A phenylalanine on a helix, just along from a cluster of acidic side chains, marks this site on DNA polymerase III subunit chi from Echinimonadaceae. Most of the remaining site is loop, rich in prolines and aromatic rings. The binder is a nanobody, numbered sequentially along its chain and not by an antibody scheme. Nothing here is measured; every structure and outcome is a computed prediction.

Target sequence: MAASAHFVLMDQGNDEEQTEGSAPFALAAHLQLAATLCINYQQRGLKLHVLVDSAEQAEFIDDQLFAAPLEQFVPHAQSQFAPRYGAPVMISTSEPTNFVPLLINLSAKGPSNTVKCRHILDLVPTQTDLKQQARDRYRLYQSYGLAPTTGSEQQLPAFN

Starting nanobody: EVQLVESGGGLVQPGGSLRLSCTTSTSISDILRVGWYRQAPGKQRELVASILVNGKTRYADSMKGRFTISRDNARNTVFLEMNNLTTEDTAVYYCNANVVSEGGDVANYWGQGTQVTVSS

Predicted starting complex, target first:
Amino acid sequence: MAASAHFVLMDQGNDEEQTEGSAPFALAAHLQLAATLCINYQQRGLKLHVLVDSAEQAEFIDDQLFAAPLEQFVPHAQSQFAPRYGAPVMISTSEPTNFVPLLINLSAKGPSNTVKCRHILDLVPTQTDLKQQARDRYRLYQSYGLAPTTGSEQQLPAFN
Amino acid sequence: EVQLVESGGGLVQPGGSLRLSCTTSTSISDILRVGWYRQAPGKQRELVASILVNGKTRYADSMKGRFTISRDNARNTVFLEMNNLTTEDTAVYYCNANVVSEGGDVANYWGQGTQVTVSS
């Protein structure tokens, strides 16, 4: 059972800069933010798991982390390619099989109430459908007995 | 402790080719990423090419199409094939690896470097 859930409210312009007609652009914006969050939190010493819905989303995150400048590179692996001892940043369509301090959720449904993590970090995009999915996850986490919090991209938790 | 040993550097004329090797003392199965970096005198160390555990490769824009990174898992060796070299490729080339240990910790290892000199 997780101990906390936090939702990052995405800046109004980030996913609205996408042109009309493509959910991939809106999806790419919050996947991009998730990759940035991986770098920031891993550099603070946290091991983390990125939960995604599809192989395409996993590949996008992998590509973003792989392309990072040397000073921002964090060791990572998708679960199907991971070394036997894993990686500090694991990317998977499945929940972690071993306990992890931080889970970054990019899945529409969210993690289960038995998820093996201490903290859930989730996102609230500005696109209507994705925002509604985030509201549904907020209520889901409340049903787990958590008290979810929210904050801007500039007010990220330390997760000590 | 993991050791990385570079070889294959040397003196080559412009337009020439070299193949660099980086041999690791640990199993490839414990390595998340291997990168080739270079440092010319008075310059910052820069990425040349890297290869992930899943086989993906990345190249700096200036090496695009001229350099190829590959690996031989049976020999625990990563190669950098460098073609159409120019004097601007003169640098010390370093191998770098992110290696995961039994406790889940990742360590960052560097080789000693191998000199590549491109001059007429």
């Amino acid at each position: 059972m997780a101990a906390s859930a936090h939702f990052v409210l995405m800046d109004q312009g980030n996913d609205e800069e996408q042109t009309e007609g493509s959910a991939p652009f809106a999806l790419a914006a919050h996947l991009q933010l998730a990759a940035t969050l991986c770098i920031n939190y891993q550099q603070r010493g946290l091991k983390l798991h990125v939960l995604v819905d599809s192989a395409e989303q996993a590949e996008f995150i992998d590509d973003q982390l792989f392309a990072a400048p040397l000073e921002q590179f964090v060791p990572h692996a998708q679960s199907q390619f991971a070394p036997r001892y894993g990686a500090p940043v694991m990317i998977s369509t499945s929940e972690p099989t071993n306990f992890v301090p931080l889970l970054i959720n990019l899945s529409a449904k969210g993690p289960s109430n038995t998820v093996k993590c201490r903290h859930i970090l989730d996102l609230v995009p500005t696109q209507t459908d994705l925002k509604q999915q985030a509201r549904d996850r907020y209520r889901l986490y409340q049903s787990y007995g958590l008290a979810p919090t929210t904050g801007s991209e500039q007010q990220l938790p330390a997760f000590n | 402790e993991v050791q990385l040993v570079e070889s294959g550097g040397g003196l080559v004329q412009p337009g020439g080719s070299l193949r660099l090797s980086c041999t690791t003392s640990t199993s490839i199965s414990d390595i998340l990423r291997v990168g080739w970096y270079r440092q010319a005198p008075g310059k910052q160390r820069e990425l040349v090419a890297s290869i992930l555990v899943n086989g993906k490769t990345r190249y700096a824009d200036s090496m695009k199409g001229r350099f190829t990174i590959s690996r031989d898992n049976a020999r625990n060796t990563v190669f950098l094939e460098m073609n159409n070299l120019t004097t601007e490729d003169t640098a010390v080339y370093y191998c770098n690896a992110n290696v995961v240990s039994e406790g889940g910790d990742v360590a960052n290892y560097w080789g000693q470097g191998t000199q590549v000199t491109v001059s007429s």

At the start, the binder's CDR2 covers that phenylalanine, target Phe66, and its acidic neighbours Glu59, Asp62 and Asp63. CDR1 lies over target Phe73, Pro75, Pro83 and Arg84, while CDR3 reaches target Lys47, Tyr85 and Pro88. Each round mutates the baseline, meaning the best nanobody so far.

Round 1 makes p.Gly103Ser in CDR3, where the glycine only grazes target Lys47. After this mutation, the binder is predicted to gain affinity over the starting design. Ser103 forms a backbone hydrogen bond to Lys47. Binder Val53 and Val100 leave target Pro83 and pick up Phe81 and Gly86 respectively, and binder Arg58 reaches target Leu70. Serine may steady the loop and subtly reseat the binder. The mutation joins the baseline.

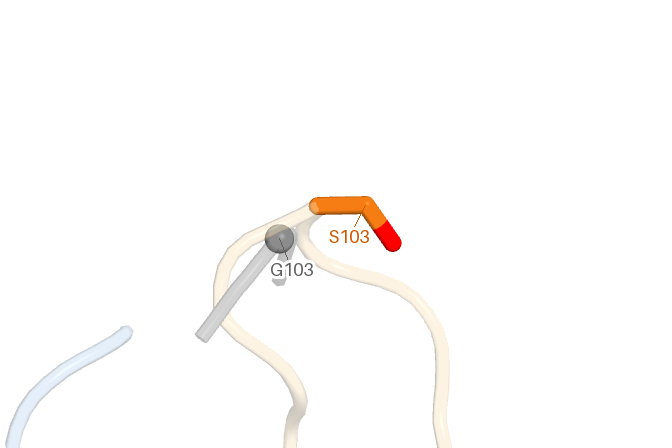
Close-up of p.Gly103Ser, with the old side chain gray and the new one orange; target residues, blue in close-ups, are too distant to be drawn here. Each close-up shows one of several predicted models, with close polar atoms joined by dashes; the text goes by what most predictions agree on, which may be fewer bonds.

Round 2 makes p.Gly104Ser next door, at a glycine in faint contact with target Lys47 and Pro88. The bottom line is poorer predicted binding. Ser104 rests against Lys47 and hydrogen bonds to the backbone of target Tyr85, but these additions may not repay the loss of a loop shape that glycine adopts more easily.

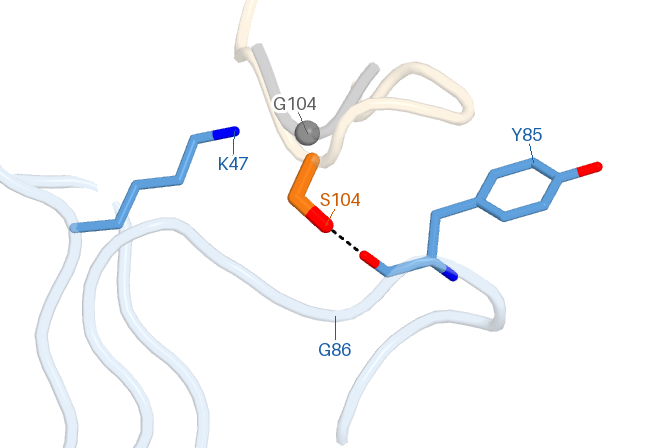
Close-up of p.Gly104Ser with target Lys47, Tyr85 and Gly86.

Round 3 combines p.Asp30Ser, p.Asn98Ala and p.Val106Gly. Binder Asp30 forms a salt bridge with target Arg84, Asn98 lies against target Phe73, and Val106 covers target Pro75 and Pro88. Predicted affinity after these mutations is greatly reduced. The smaller replacements only brush the target, and binder Tyr37 takes over target Leu70 from binder Leu47 and Arg58. Losing a charge pair along with nonpolar packing probably explains the drop, though no mutation can be singled out.

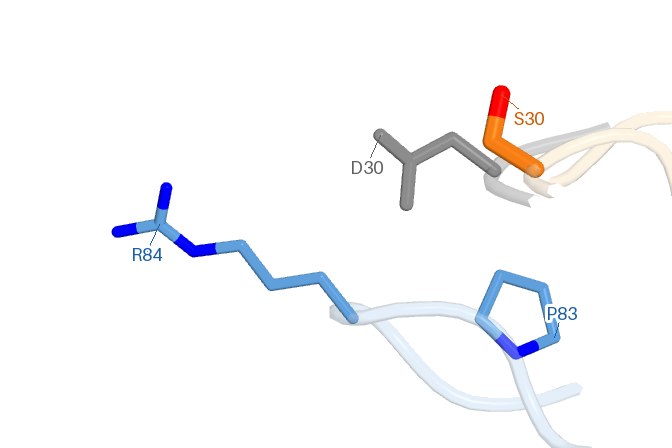
Close-up of p.Asp30Ser with target Pro83 and Arg84.

Round 4 looks at p.Val100Trp, replacing a CDR3 valine seated on target Tyr85 and Gly86. The predicted call is that it sharply reduces binding. Tryptophan spreads onto target Ala87 and Pro88 and hydrogen bonds to the Tyr85 backbone, but binder Ser103 and Asp105 lose their hydrogen bond and salt bridge to target Lys47. The bulky ring appears to gain its contacts by displacing the rest of CDR3.

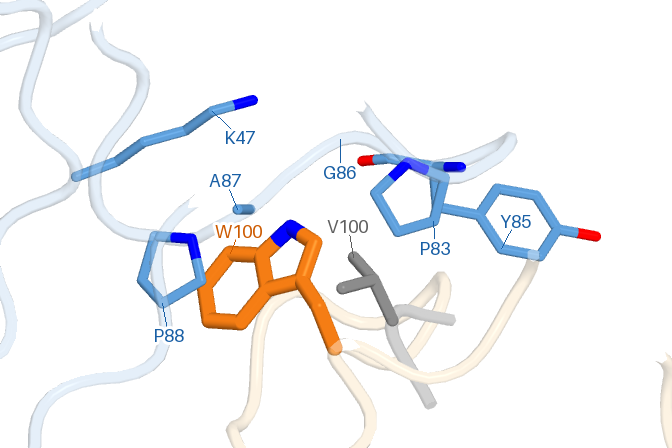
Close-up of p.Val100Trp with target Lys47, Pro83 and Tyr85 through Pro88.

Round 5 examines p.Val53Thr in CDR2, where valine leans on target Phe81. Modelled binding is diminished by it. Threonine only skims target Phe81 and Pro83, binder Leu52 leaves target Phe73, and target Leu70 again passes to binder Tyr37. Valine and threonine have similar shapes, so the likely cost is a hydroxyl where the aromatic surface prefers a methyl.

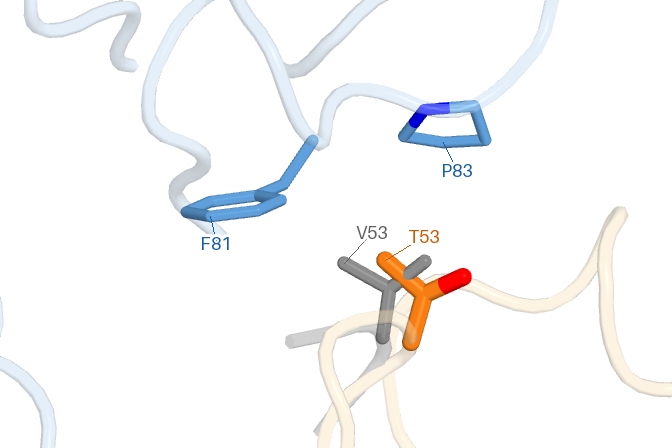
Close-up of p.Val53Thr with target Phe81 and Pro83.

Round 6 makes p.Val100Leu, returning to the valine on target Tyr85 and Gly86. After this mutation, the binder is expected to show a large loss in affinity relative to the baseline. Leucine leaves Tyr85 and sits on target Gly86, Ala87 and Pro88. Binder Ser103 loses its bond to target Lys47, and the same exchange occurs at target Leu70. Even one extra carbon, with the branch moved outward, seems to unsettle CDR3.

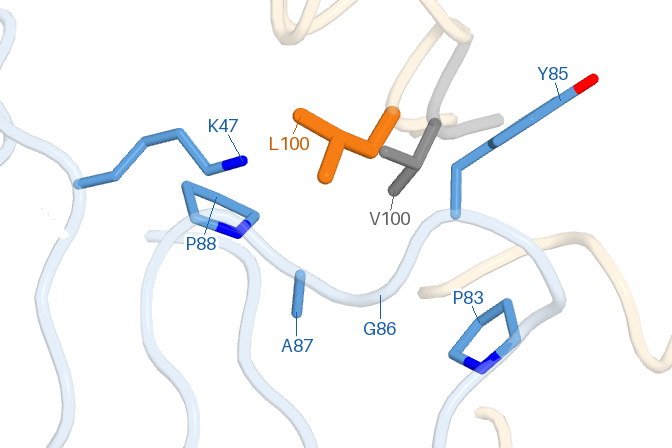
Close-up of p.Val100Leu with target Lys47, Pro83 and Tyr85 through Pro88.

Round 7 makes p.Glu102Leu at a CDR3 glutamate lying against target Tyr85. The bottom line, as computed, is poorer binding. Leucine lies against the same ring and nothing else visibly changes, so the contacts do not explain the loss.

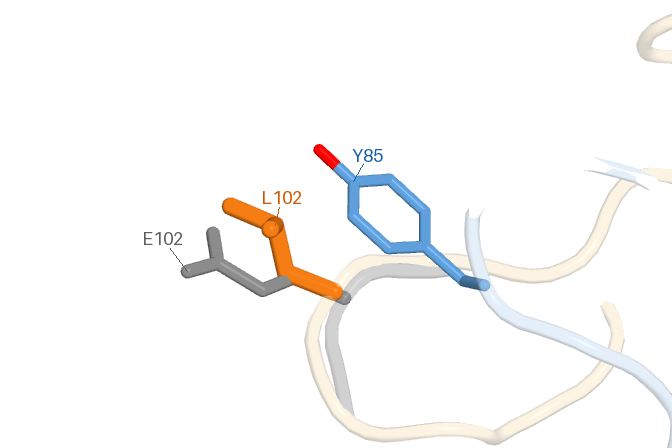
Close-up of p.Glu102Leu with target Tyr85.

Round 8 makes p.Lys56Leu in CDR2. The lysine lies across target Phe66 and forms salt bridges with Glu59, Asp62 and Asp63 on the same helix. Predicted affinity after the mutation is greatly reduced. The variant cannot be placed reliably on the target, so its contacts are unknown. Leucine offers hydrocarbon but no charge, which probably leaves the acidic cluster without a partner and the binder without an anchor.

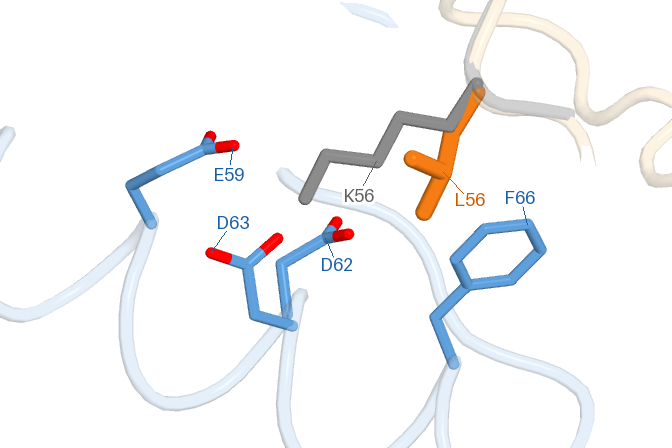
Close-up of p.Lys56Leu, laid onto the earlier design's pose, with target Glu59, Asp62, Asp63 and Phe66.

Round 9 looks at p.Val100Met, putting a flexible chain where valine meets target Tyr85 and Gly86. The predicted call is reduced binding. Methionine keeps those partners and adds target Lys47, Ala87 and Pro88. However, binder Ser103 and Asp105 lose their bonds to Lys47, and binder Val53 leaves target Phe81. Extra length again seems to disturb the loop, although flexibility may make methionine less costly than leucine or tryptophan.

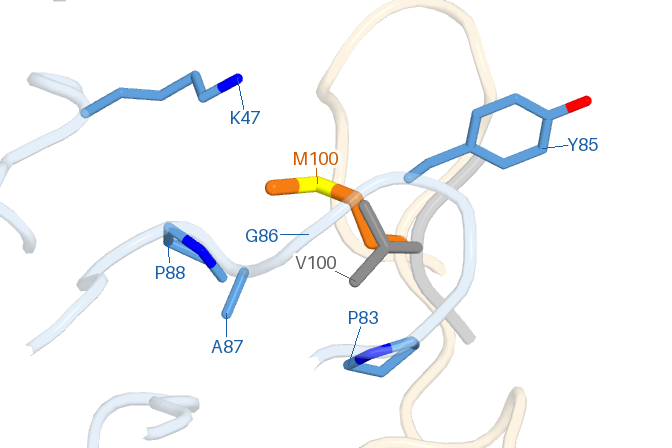
Close-up of p.Val100Met with target Lys47, Pro83 and Tyr85 through Pro88.

Round 10 examines p.Val100Thr, p.Ser101Gly and the reversion p.Ser103Gly together. In the baseline, Val100 sits on target Tyr85 and Gly86, Ser101 grazes that tyrosine, and Ser103 has its backbone bond to target Lys47. Modelled binding is diminished by the set. These contacts all survive, and Thr100 adds a hydrogen bond to the Gly86 backbone, so they do not account for the result. The glycines may loosen CDR3, or threonine may be too polar; the round cannot separate these possibilities.

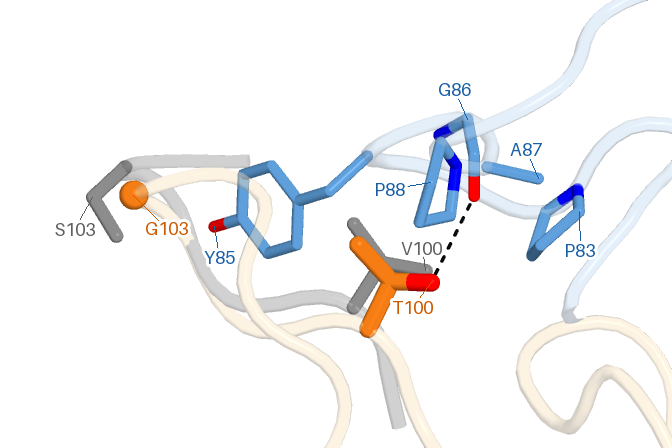
Close-up of p.Val100Thr and p.Ser103Gly with target Pro83 and Tyr85 through Pro88.

Round 11 makes p.Leu52His in CDR2, where leucine touches target Phe66 and Phe73. After this mutation, the binder is predicted to gain affinity over the baseline. Histidine stays against both rings, reaches target His76 on a strand, and hydrogen bonds to its backbone. A flat ring with polar nitrogens plausibly suits a spot where aromatic side chains border an available backbone group. The mutation is carried forward alongside Ser103.

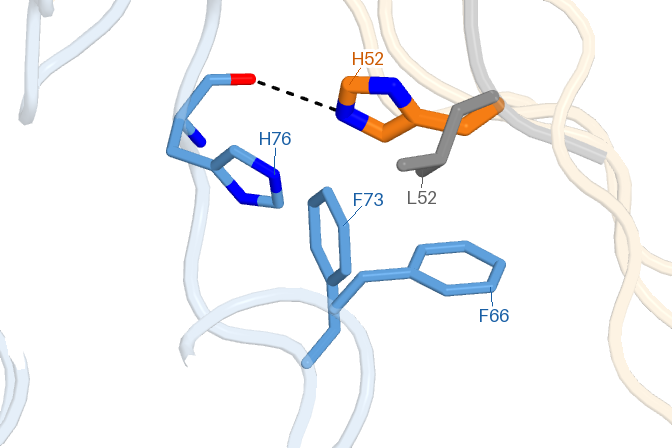
Close-up of p.Leu52His with target Phe66, Phe73 and His76.

Round 12 makes p.Glu102Ile at the glutamate beside target Tyr85. The bottom line is that predicted binding is essentially unaffected, and the baseline keeps glutamate. Isoleucine holds the same contact, suggesting that the charge is dispensable. Why it is tolerated when leucine is not remains unclear, and the two are tested on different baselines.

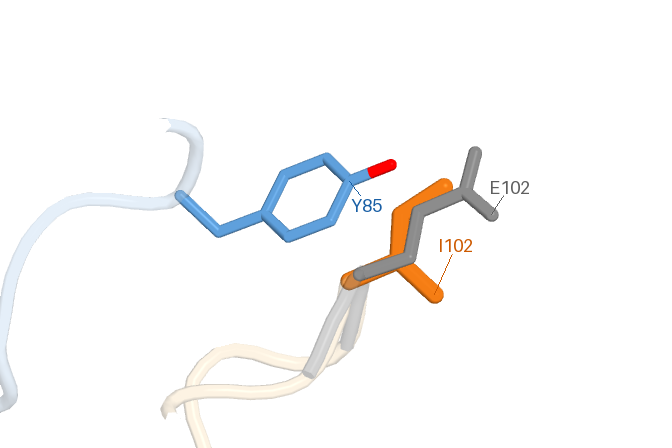
Close-up of p.Glu102Ile with target Tyr85.

Round 13 makes p.Gly104Asp at the glycine that brushes target Lys47 and Pro88. Computed affinity after the mutation is reduced. Asp104 presses against Lys47 and forms a salt bridge with it, while binder Asp105 loses its own. The binder thus trades one charge pair for another and, as with serine here, probably pays for giving up glycine's backbone freedom.

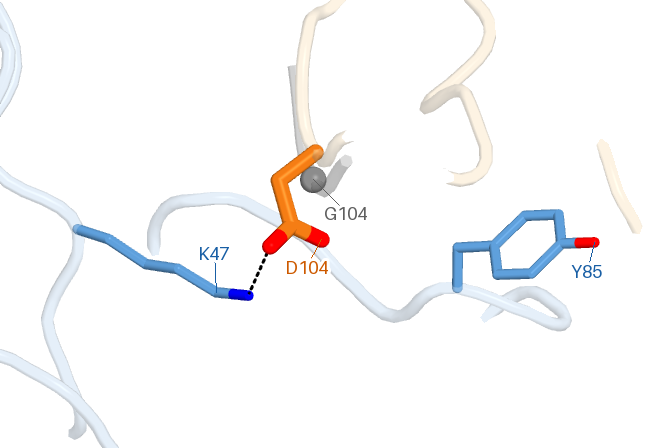
Close-up of p.Gly104Asp with target Lys47 and Tyr85.

Round 14 looks at p.Arg58Trp in CDR2. The arginine hydrogen bonds to the backbone of target Phe66, Ala67 and Ala68 at the helix end, and lies along Phe66, Ala67 and Leu70. The predicted call is that the mutation does little to binding, and it is not kept. Tryptophan retains only the Phe66 contact. Its broad aromatic face may compensate for the lost bonds, or those bonds may contribute little.

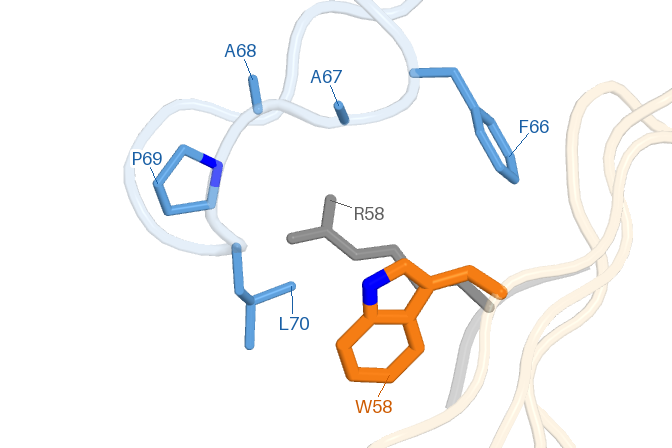
Close-up of p.Arg58Trp with target Phe66 through Leu70.

Round 15 examines p.Asp30Glu in CDR1, where aspartate holds target Arg84 through packing, a salt bridge and a hydrogen bond to its backbone. Modelled binding is about the same, so aspartate stays. Glutamate keeps the packing and hydrogen bond without the salt bridge, which suggests that this charge pair is not critical by itself.

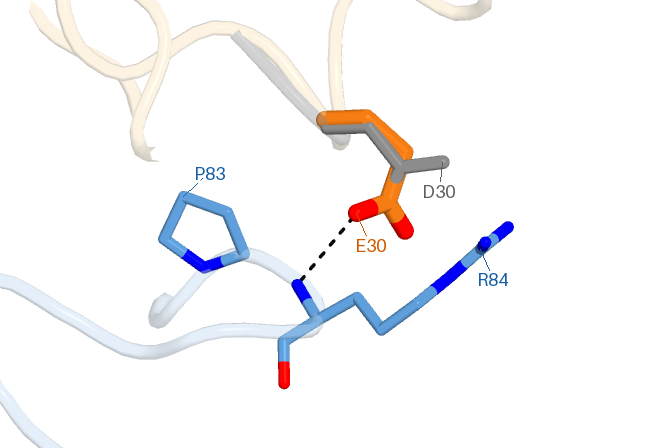
Close-up of p.Asp30Glu with target Pro83 and Arg84.

Round 16 combines p.Arg33Thr, p.His52Phe and p.Lys56Arg. Binder Arg33 rests on target Phe73, His52 spans target Phe66, Phe73 and His76, and Lys56 engages the acidic cluster and Phe66. After these mutations, the binder is expected to lose affinity relative to the baseline. Thr33 finds no lasting partner, Phe52 keeps the phenylalanines but drops His76, and Arg56 pairs with target Asp62 and Asp63 but not Glu59. Binder Asn54 also loses a hydrogen bond to Asp62, and binder Arg58 releases target Ala67. Any of these losses could contribute.

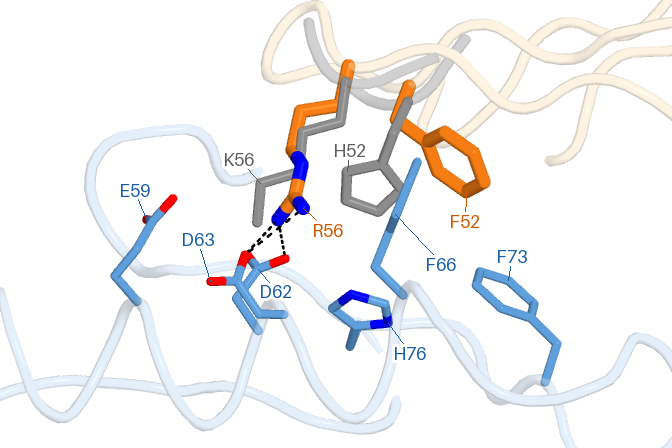
Close-up of p.Lys56Arg and p.His52Phe with target Glu59, Asp62, Asp63, Phe66, Phe73 and His76.

Round 17 combines p.Asn54Ser, p.Arg58Lys and p.Ser101Thr. Binder Asn54 touches target Phe81 and hydrogen bonds to target Asp62, Arg58 holds the helix end, and Ser101 skims target Tyr85. The bottom line is improved predicted binding, and all three enter the baseline. Ser54 keeps Phe81 without the Asp62 bond, Lys58 keeps the backbone bonds but no longer packs against target Ala67, and Thr101 remains marginal. Lysine may cap the helix well, or threonine may stiffen CDR3, but no new contact explains the gain and none of the mutations is tested alone.

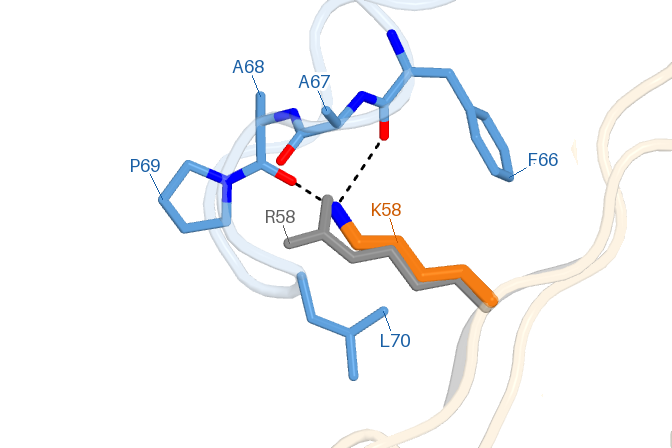
Close-up of p.Arg58Lys with target Phe66 through Leu70.

Round 18 makes p.Leu32Met in CDR1, where leucine nestles among target Phe73, Pro75, Pro83 and Ala87. Predicted affinity after the mutation is greatly reduced. Methionine exchanges Pro75 for target His76 and keeps the rest. Branched leucine probably fills this nonpolar hollow better, although the modest change in contacts hardly explains so large a loss.

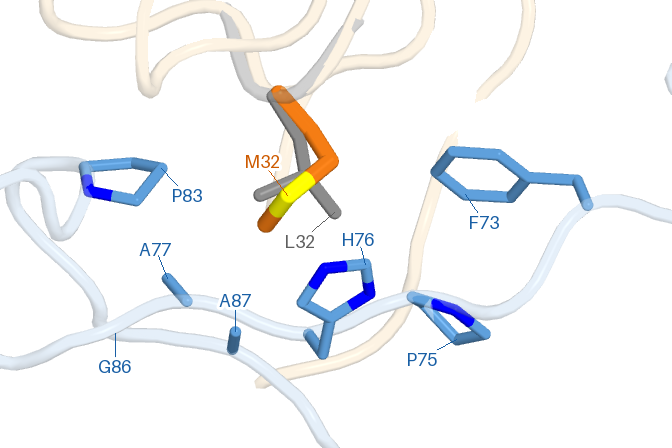
Close-up of p.Leu32Met with target residues including Phe73, Pro75, His76, Pro83 and Ala87.

The best design overall comes from round 17 and carries p.Leu52His, p.Asn54Ser, p.Arg58Lys, p.Ser101Thr and p.Gly103Ser. It is predicted to bind far better than the starting nanobody, and its interface is modelled with confidence.

Final nanobody: EVQLVESGGGLVQPGGSLRLSCTTSTSISDILRVGWYRQAPGKQRELVASIHVSGKTKYADSMKGRFTISRDNARNTVFLEMNNLTTEDTAVYYCNANVVTESGDVANYWGQGTQVTVSS

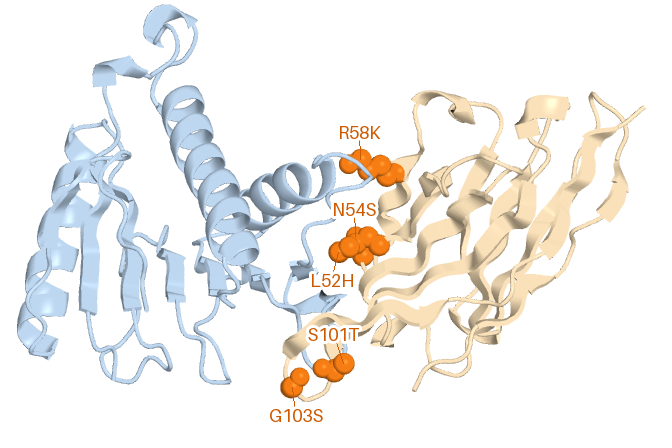
The whole final complex, with the target pale blue, the binder pale orange and the side chains that differ from the start as orange spheres.

Along the target's helix, the predictions favor a positive charge at binder position 56, with lysine reaching Glu59, Asp62 and Asp63. They favor histidine at 52, which joins packing against target Phe66 and Phe73 with a bond to the target's His76 backbone. Position 58 is more permissive: tryptophan matches arginine, and lysine is favored in company with binder Ser54 and Thr101.

Against the target's loops, the predictions favor compact, branched hydrophobic side chains: binder Leu32 in the proline-lined hollow, Val53 on target Phe81, and Val100 on target Tyr85 and Gly86. CDR3 fares best with Ser103, Gly104 and an Asp105 free to pair with target Lys47. Binder position 30 accepts either acid, and 102 accepts glutamate or isoleucine.

The predictions argue against removing the charge at 56, enlarging 100, adding a side chain at 104, or using methionine at 32, threonine at 53 or leucine at 102. They also disfavor trimming 30, 98 and 106 together. Extra contacts are a poor guide on this target, particularly in CDR3, where they often come at the expense of ones the loop already makes.